The target was a transcriptional regulator from Mucilaginibacter.

Target sequence, possibly a single domain: MSEIKHITDFFGQAQADKRLGRVHLSLCMALSTYWQANHCRMPFRVTRKRLMELARIYSTATYHKCIKEMVAFGYIEYKPNYNYYKGTQVRLLSLN

Starting nanobody: QVQLVESGGGLVQAGGSLRLSCAASGRTSSDYDLGWFRQAPGKEREFVAVVYWIGSSSDYAHSVKGRFTISRDNAKNTVYLQMNSLKPEDTAVYYCAVLEPDEDDTQVKYWGQGTQVTVSS

The predicted pose of the binder on its target:
């Protein structure tokens, strides 16, 4: 299964999911940018500040709500890490 | 504004166990990470364990990994530290902490007053 099919399925499912709004889709776009920058490999490291900037999310409360929903709905794995060398790790999930 | 109240400290023999509790009270407007730090006499305060705002995930200092277990009860806004196989070097004042989640530089927002743990040989 190619990474292109994986990310296409991810966006297709997200765009069709009525539970996801504009902010969730913007977050999906920002996450795909990180994925591409990590040579289309998973998991990939994010920082909250940079990810919020790319997604145009301006409050931490909105960010946390969106992340929780994306995890609960099965779109991502999100693993915070206290060790700053490892950082927060994200995996985009297939809903097939 | 959040207030942190630790309990469960005391004197225990080496090899023994203690369970620390920390109740967070007051109004919070966002999710937070909960942690434990400790400070031995004459040393800097050091990280012990953290339980994150999402995914029930946690991390530990290498010196306590496998012996200590952190957990949280979100309904009670309480964090616990189960300390097993205690050693004299675990002797310290243990501090409960609320941490800002997902910060690039880890910053403690609120500290508890601390509870003494003494492990006799």
């Amino acid at each position: 299964m190619s990474e292109i099919k994986h990310i296409t399925d991810f966006f297709g499912q997200a765009q069709a999911d009525k539970r996801l709004g504009r902010v969730h889709l913007s977050l999906c776009m920002a996450l795909s940018t990180y994925w591409q920058a990590n040579h289309c490999r998973m998991p990939f490291r994010v920082t909250r500040k940079r990810l919020m900037e790319l997604a145009r999310i301006y409050s931490t409360a909105t960010y946390h709500k969106c992340i929780k929903e994306m995890v609960a709905f099965g779109y991502i794995e999100y693993k915070p890490n206290y060790n700053y060398y490892k950082g927060t790790q994200v995996r985009l999930l297939s809903l097939n | 504004q959040v207030q942190l109240v630790e309990s469960g400290g005391g004197l225990v023999q080496a090899g023994g166990s203690l369970r620390l509790s920390c109740a967070a009270s007051g109004r919070t407007s966002s999710d937070y990470d909960l942690g434990w730090f400790r400070q031995a006499p004459g040393k800097e305060r050091e990280f012990v364990a953290v339980v994150y705002w999402i995914g029930s995930s946690s991390d530990y200092a290498h010196s306590v990994k496998g012996r200590f277990t952190i957990s949280r009860d979100n309904a009670k806004n309480t964090v616990y530290l189960q300390m097993n196989s205690l050693k004299p070097e675990d002797t310290a004042v243990y501090y409960c902490a609320v941490l800002e989640p997902d910060e690039d530089d880890t910053q403690v927002k609120y500290w508890g007053q601390g509870t003494q743990v003494t492990v006799s040989s």

All structures and outcomes here were predicted by a model, and none was measured experimentally.

Round 1 tried Y52I/E100Q, which badly underperformed the starting design in silico. The binder's Tyr52, in CDR2, had rested against target Pro80, Asn81 and Tyr82 and hydrogen-bonded to the Tyr82 backbone, while Glu100 in CDR3 had no lasting contact. The variant could not be placed reliably, plausibly because isoleucine lacks both ring and hydroxyl.

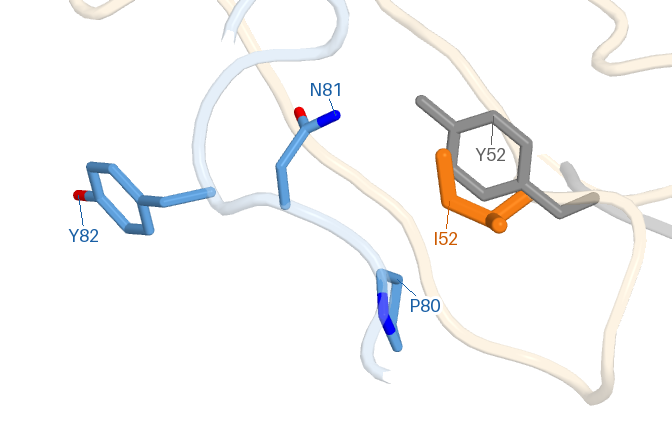
Y52I is shown with the old side chain gray, the new one orange, and target Pro80, Asn81 and Tyr82 blue. Here and below, any dashes link polar atoms that lie close in one sampled model; the text follows the consensus of the predictions, so the two can differ.

In round 2, D31L/I54Y also underperformed by a wide margin. Leucine removed the salt bridge from CDR1's Asp31 to target Lys68. Tyrosine added bulk where CDR2's Ile54 had nestled among target Ile67, Lys68, Val71, Tyr78 and Pro80. Either could explain why no trustworthy complex emerged.

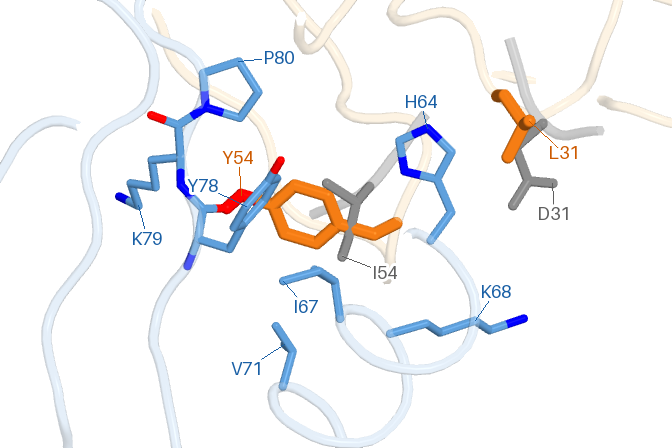
I54Y and D31L appear with target Ile67, Lys68, Val71 and Tyr78.

Y52F/G55S, in round 3, fell far below the starting design. The binder's Gly55 had made no steady contact, and phenylalanine kept the ring at 52, yet the placement became uncertain. The missing hydroxyl may have mattered, or CDR2 may have needed glycine's backbone freedom.

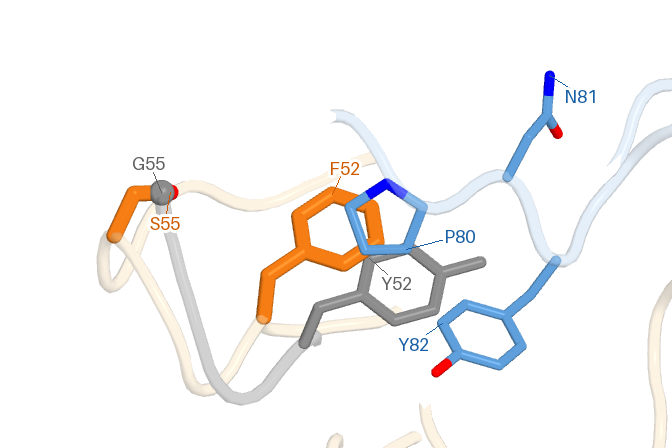
Y52F and G55S are drawn beside target Pro80, Asn81 and Tyr82.

Round 4 brought D31N/V50S and a large computed decline. Asparagine kept the binder's shape at 31 but lost the charge that paired with target Lys68, while serine replaced a CDR2 valine that had leaned on target Tyr82. The modelled complex was doubtful, and the two losses could not be separated.

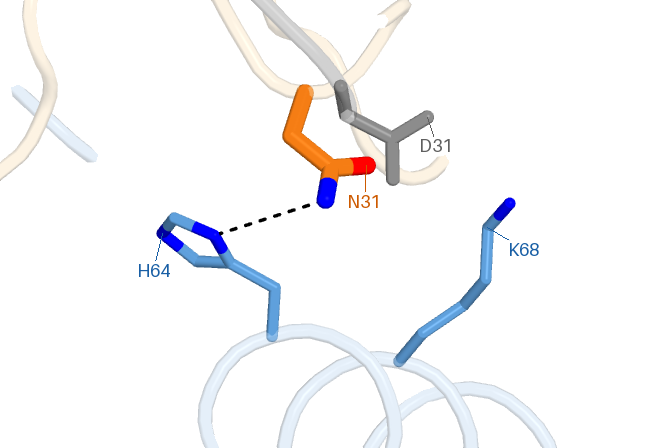
D31N is shown with target His64 and Lys68.

Round 5 tried S30D/D102E, which outperformed the starting design in silico and became the incumbent. In CDR3, Asp102 had touched target Arg48, with a backbone hydrogen bond to it and another hydrogen bond to Tyr78. Glu102 lost the backbone bond but lay against target Arg48, Tyr78 and Pro80, hydrogen-bonding to both Tyr78 and Thr88. Its extra methylene probably supplied the reach. In CDR1, Asp30 only grazed target Lys68, where serine had made no steady contact, though its charge may also have helped. Both swaps were carried forward.

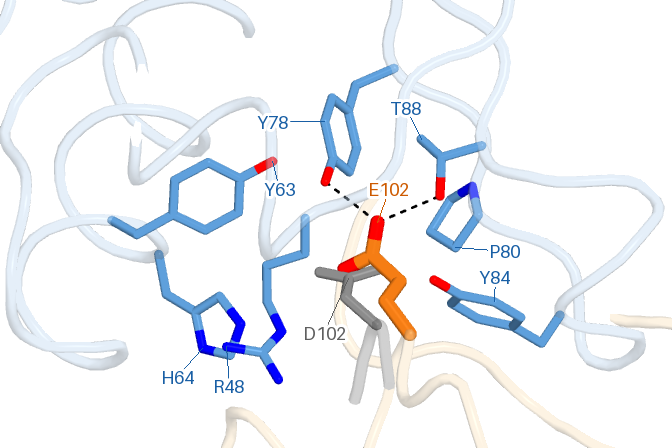
D102E appears among target Arg48, Tyr78, Pro80 and Thr88.

In round 6, D30F/Y52D greatly underperformed the new incumbent. The binder gave up an acid near target Lys68 and a ring against the target's Pro80–Tyr82 loop, and found no definite position. Aspartate was probably too short and polar to replace tyrosine.

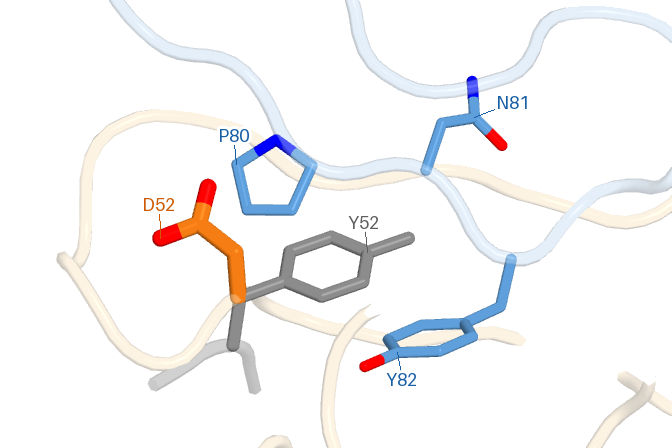
Y52D is drawn with target Pro80, Asn81 and Tyr82.

Y52L/P101Y, in round 7, came out far behind. CDR3's Pro101 had merely brushed target Arg48 and His64, whereas the binder's Tyr52 had made a hydrogen bond that a leucine side chain cannot offer. Without a dependable structure, a change in CDR3 shape remained another possible cause.

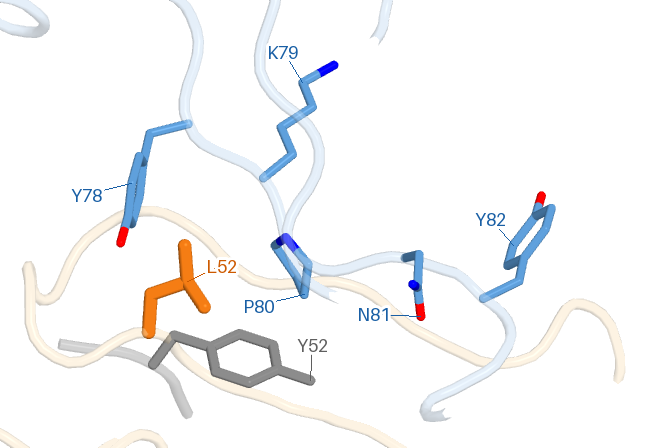
Y52L appears beside target residues Tyr78 through Tyr82.

Round 8 tested D31S/E103M, which sharply underperformed in silico. The binder's Asp31 had contacted target His64 and formed a salt bridge with Lys68; serine hardly reached either. In CDR3, Glu103 had paired with target Arg48, whereas methionine only skimmed Arg48 and Tyr84. The binder's Glu100 picked up a salt bridge to Arg48, apparently too little compensation for two lost charge pairs.

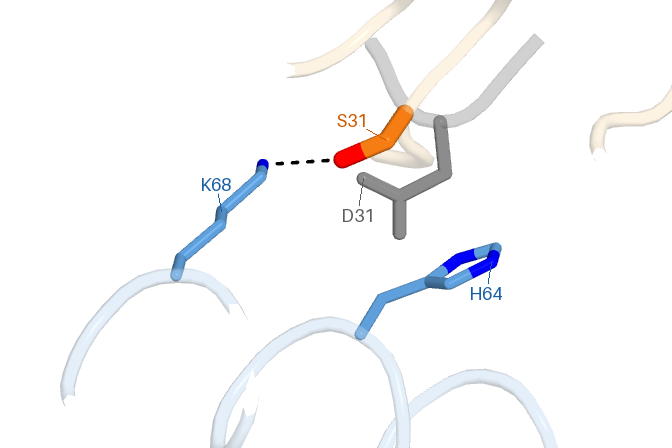
D31S is shown next to target His64 and Lys68.

With E102G/E103P, round 9 fell well short of the incumbent. Glycine removed the side chain that had reached target Tyr78 and Thr88, and proline removed the acid paired with target Arg48. Both may also have reshaped CDR3, but the binder's position was too uncertain to tell.

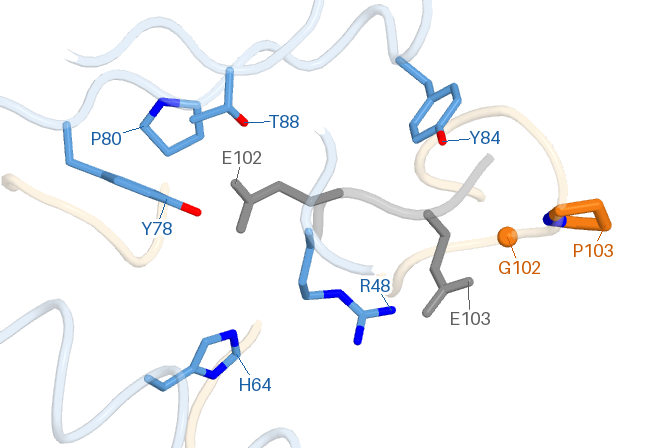
E102G and E103P are overlaid on the earlier design's pose, with target Arg48, Tyr78 and Thr88.

Round 10, E102K/E103V, heavily underperformed as well. Two binder acids beside target Arg48 became a base and a small hydrophobic residue. No convincing arrangement was found, and charge repulsion plus the lost salt bridge offered a likely reason.

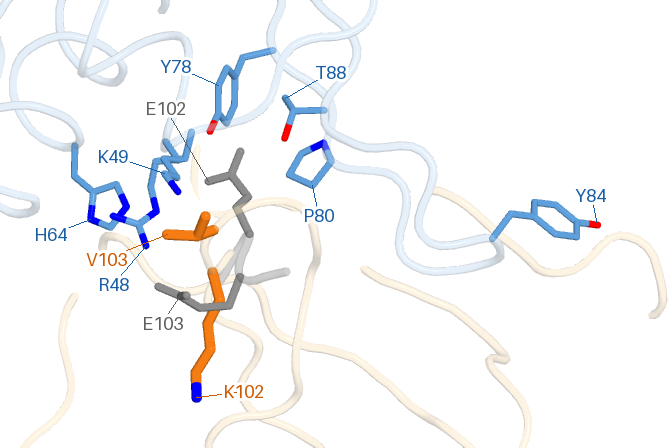
E102K and E103V appear with target Arg48, Lys49, Tyr78 and Thr88.

In round 11, D30I/Y52K fared far worse than the incumbent. The binder's Asp30 had had only a glancing contact with target Lys68, so suspicion fell more on position 52, where flexible, charged lysine replaced a flat ring. The predicted complex was unreliable.

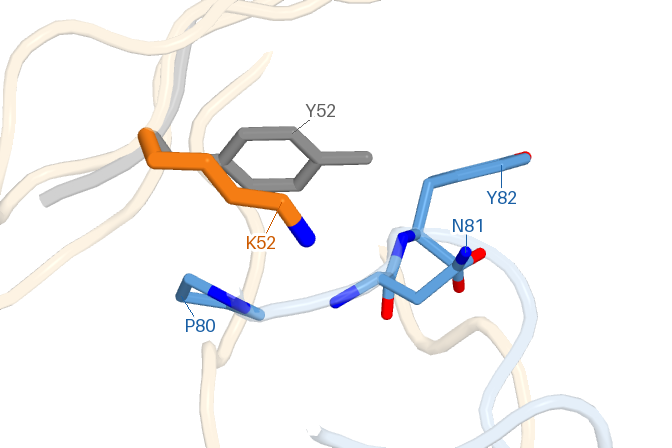
Y52K is overlaid on the earlier design's pose, beside target Pro80, Asn81 and Tyr82.

Y52E/D104P, in round 12, produced a steep drop in silico. Glutamate removed the binder's ring from the target's Pro80–Tyr82 loop, while proline replaced a CDR3 aspartate that had rested on target Tyr84. Either might have left the binding mode unresolved.

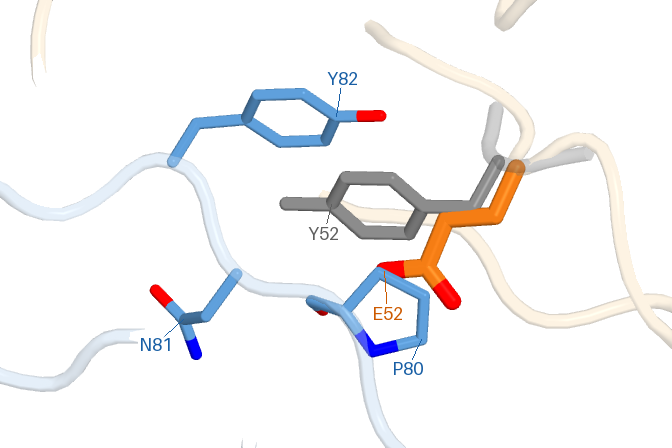
Y52E is shown against target Pro80, Asn81 and Tyr82.

Round 13 tried Y52L/E103K and severely underperformed. Besides losing Tyr52, the binder now carried a positive charge where an acid had paired with target Arg48. Both swaps were plausible liabilities, and the model settled on no clear placement.

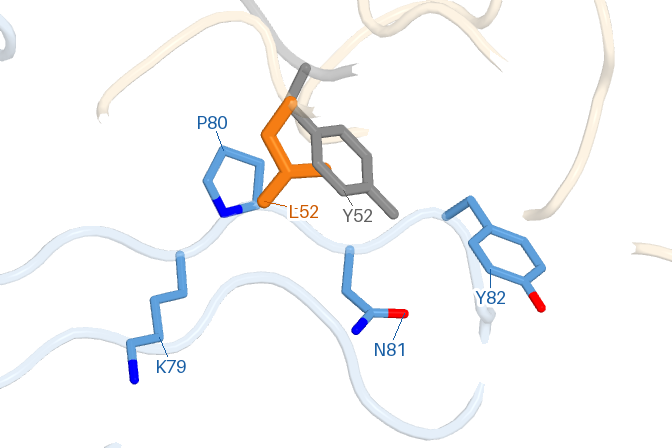
Y52L is drawn with target Lys79, Pro80, Asn81 and Tyr82.

In round 14, I54V/E102I trailed the incumbent by a long way. Valine shortened the binder side chain lodged against target Ile67 and Val71, and isoleucine at 102 could not reproduce glutamate's hydrogen bonds to target Tyr78 and Thr88. The complex was poorly defined, and whether valine alone would be tolerated stayed open.

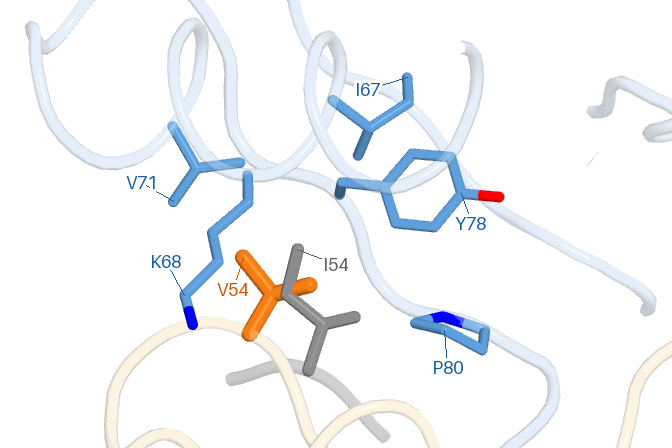
I54V appears among target Ile67, Lys68, Val71, Tyr78 and Pro80.

W53F/L99I, in round 15, greatly underperformed in silico. CDR2's Trp53 had spanned target His64, Ile67, Lys68 and Tyr78, and CDR3's Leu99 had touched target Tyr82. Both swaps preserved hydrophobic character, yet no credible fit remained, suggesting that size and shape mattered at one or both sites.

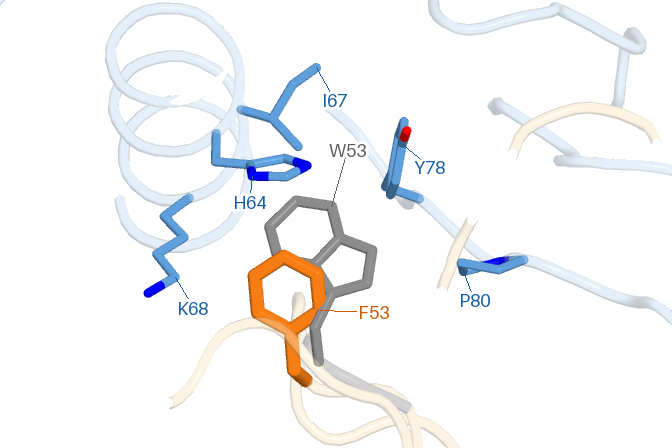
W53F is shown with target His64, Ile67, Lys68 and Tyr78.

Round 16, Y52S/E103Y, landed far below the incumbent. Serine retained a hydroxyl at binder position 52, but probably without the reach to meet the target's Tyr82 backbone. Tyrosine at 103 offered no charge to target Arg48. The binder's orientation was again uncertain.

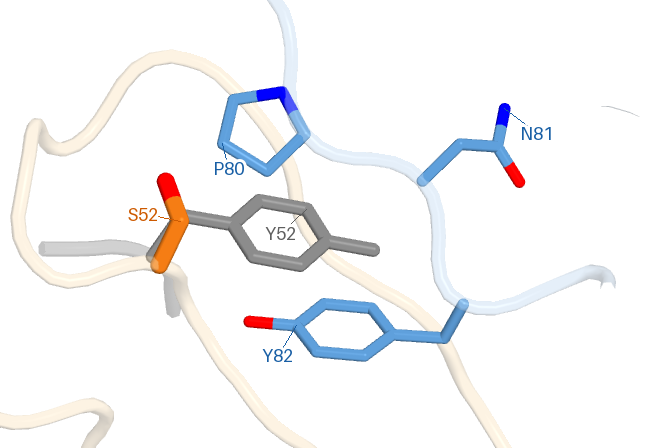
Y52S appears beside target Pro80, Asn81 and Tyr82.

In round 17, L99F/E102R underperformed by a large margin. Phenylalanine enlarged a binder side chain already against target Tyr82, while arginine reversed the charge next to target Arg48. Crowding and repulsion were both possible, though no reliable structure showed either.

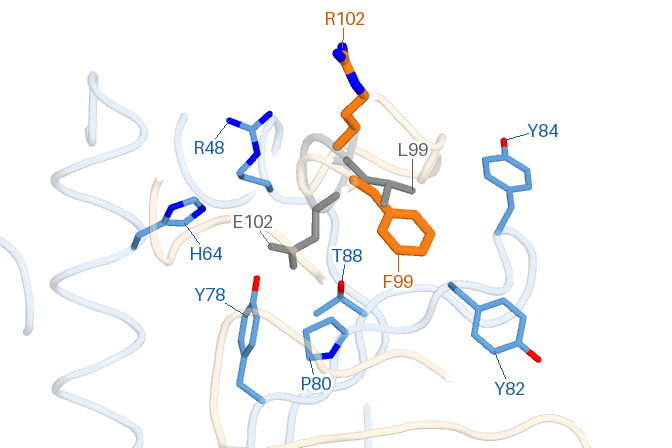
E102R and L99F are drawn with target Arg48, Tyr78, Tyr82 and Thr88.

Round 18 tried E100D/P101F, which greatly outperformed the incumbent in silico and replaced it. The binder's Glu100 had lacked a steady partner, but the shorter Asp100 formed a salt bridge with target Arg48. Where Pro101 had only brushed target Arg48 and His64, Phe101 lay against target Tyr82.

Other contacts shifted too. The binder's Asp59 gained packing against target Tyr82, its Tyr52 and Thr106 lost theirs, and its Asp104 left target Tyr84. Removing proline may have let CDR3 rearrange to present both acid and ring, but neither swap was tested alone.

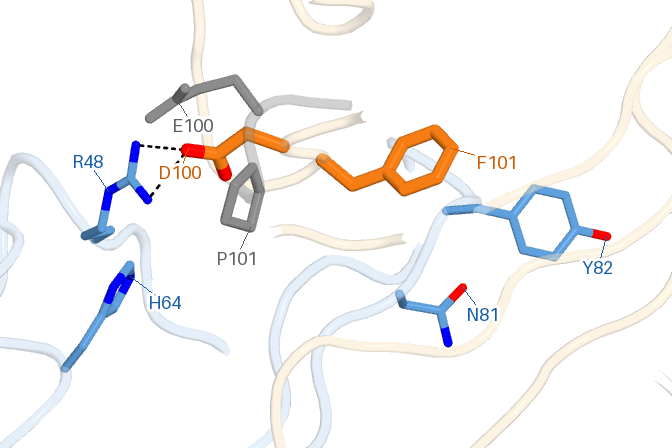
P101F and E100D appear with target Arg48, His64, Asn81 and Tyr82.

The best design overall carried S30D/E100D/P101F/D102E. It far outperformed the starting nanobody in silico, and its interface was predicted with confidence.

Final sequence: QVQLVESGGGLVQAGGSLRLSCAASGRTSDDYDLGWFRQAPGKEREFVAVVYWIGSSSDYAHSVKGRFTISRDNAKNTVYLQMNSLKPEDTAVYYCAVLDFEEDDTQVKYWGQGTQVTVSS

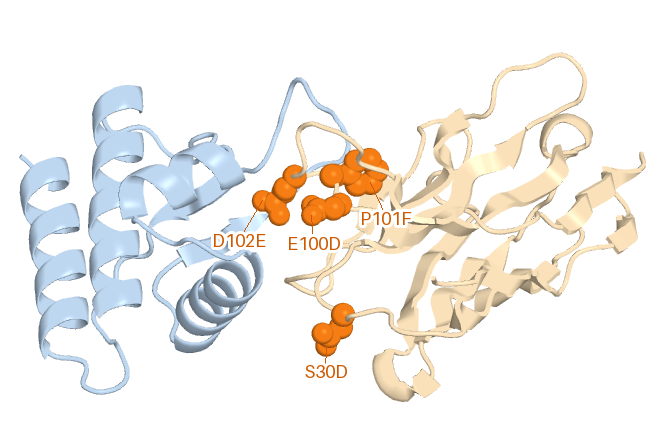
The whole final complex is shown with the target pale blue, the binder pale orange, and side chains that differ from the start as orange spheres.

The predictions favored a binder with an aromatic and hydrophobic center. Trp53 and Ile54 covered the target helix around Ile67 and the neighboring Tyr78. Tyr52 lay along target Pro80 and Asn81 and hydrogen-bonded to the Tyr82 backbone, while Phe101 and framework Phe47 met target Tyr82.

Around that center, they favored binder acids facing the target's bases: Asp30 and Asp31 with Lys68, Asp59 with Lys79, Asp100 and Glu103 with Arg48, and Asp104 with Lys49. At binder position 102, the preferred designs had glutamate reaching target Tyr78 and Thr88.

They disfavored every variant that replaced the binder's Tyr52, Trp53 or Ile54, even conservatively, or removed the negative charge at 31, 102 or 103. Because swaps always came in pairs, these preferences were inferences, best supported at the repeatedly tested positions 52, 102 and 103.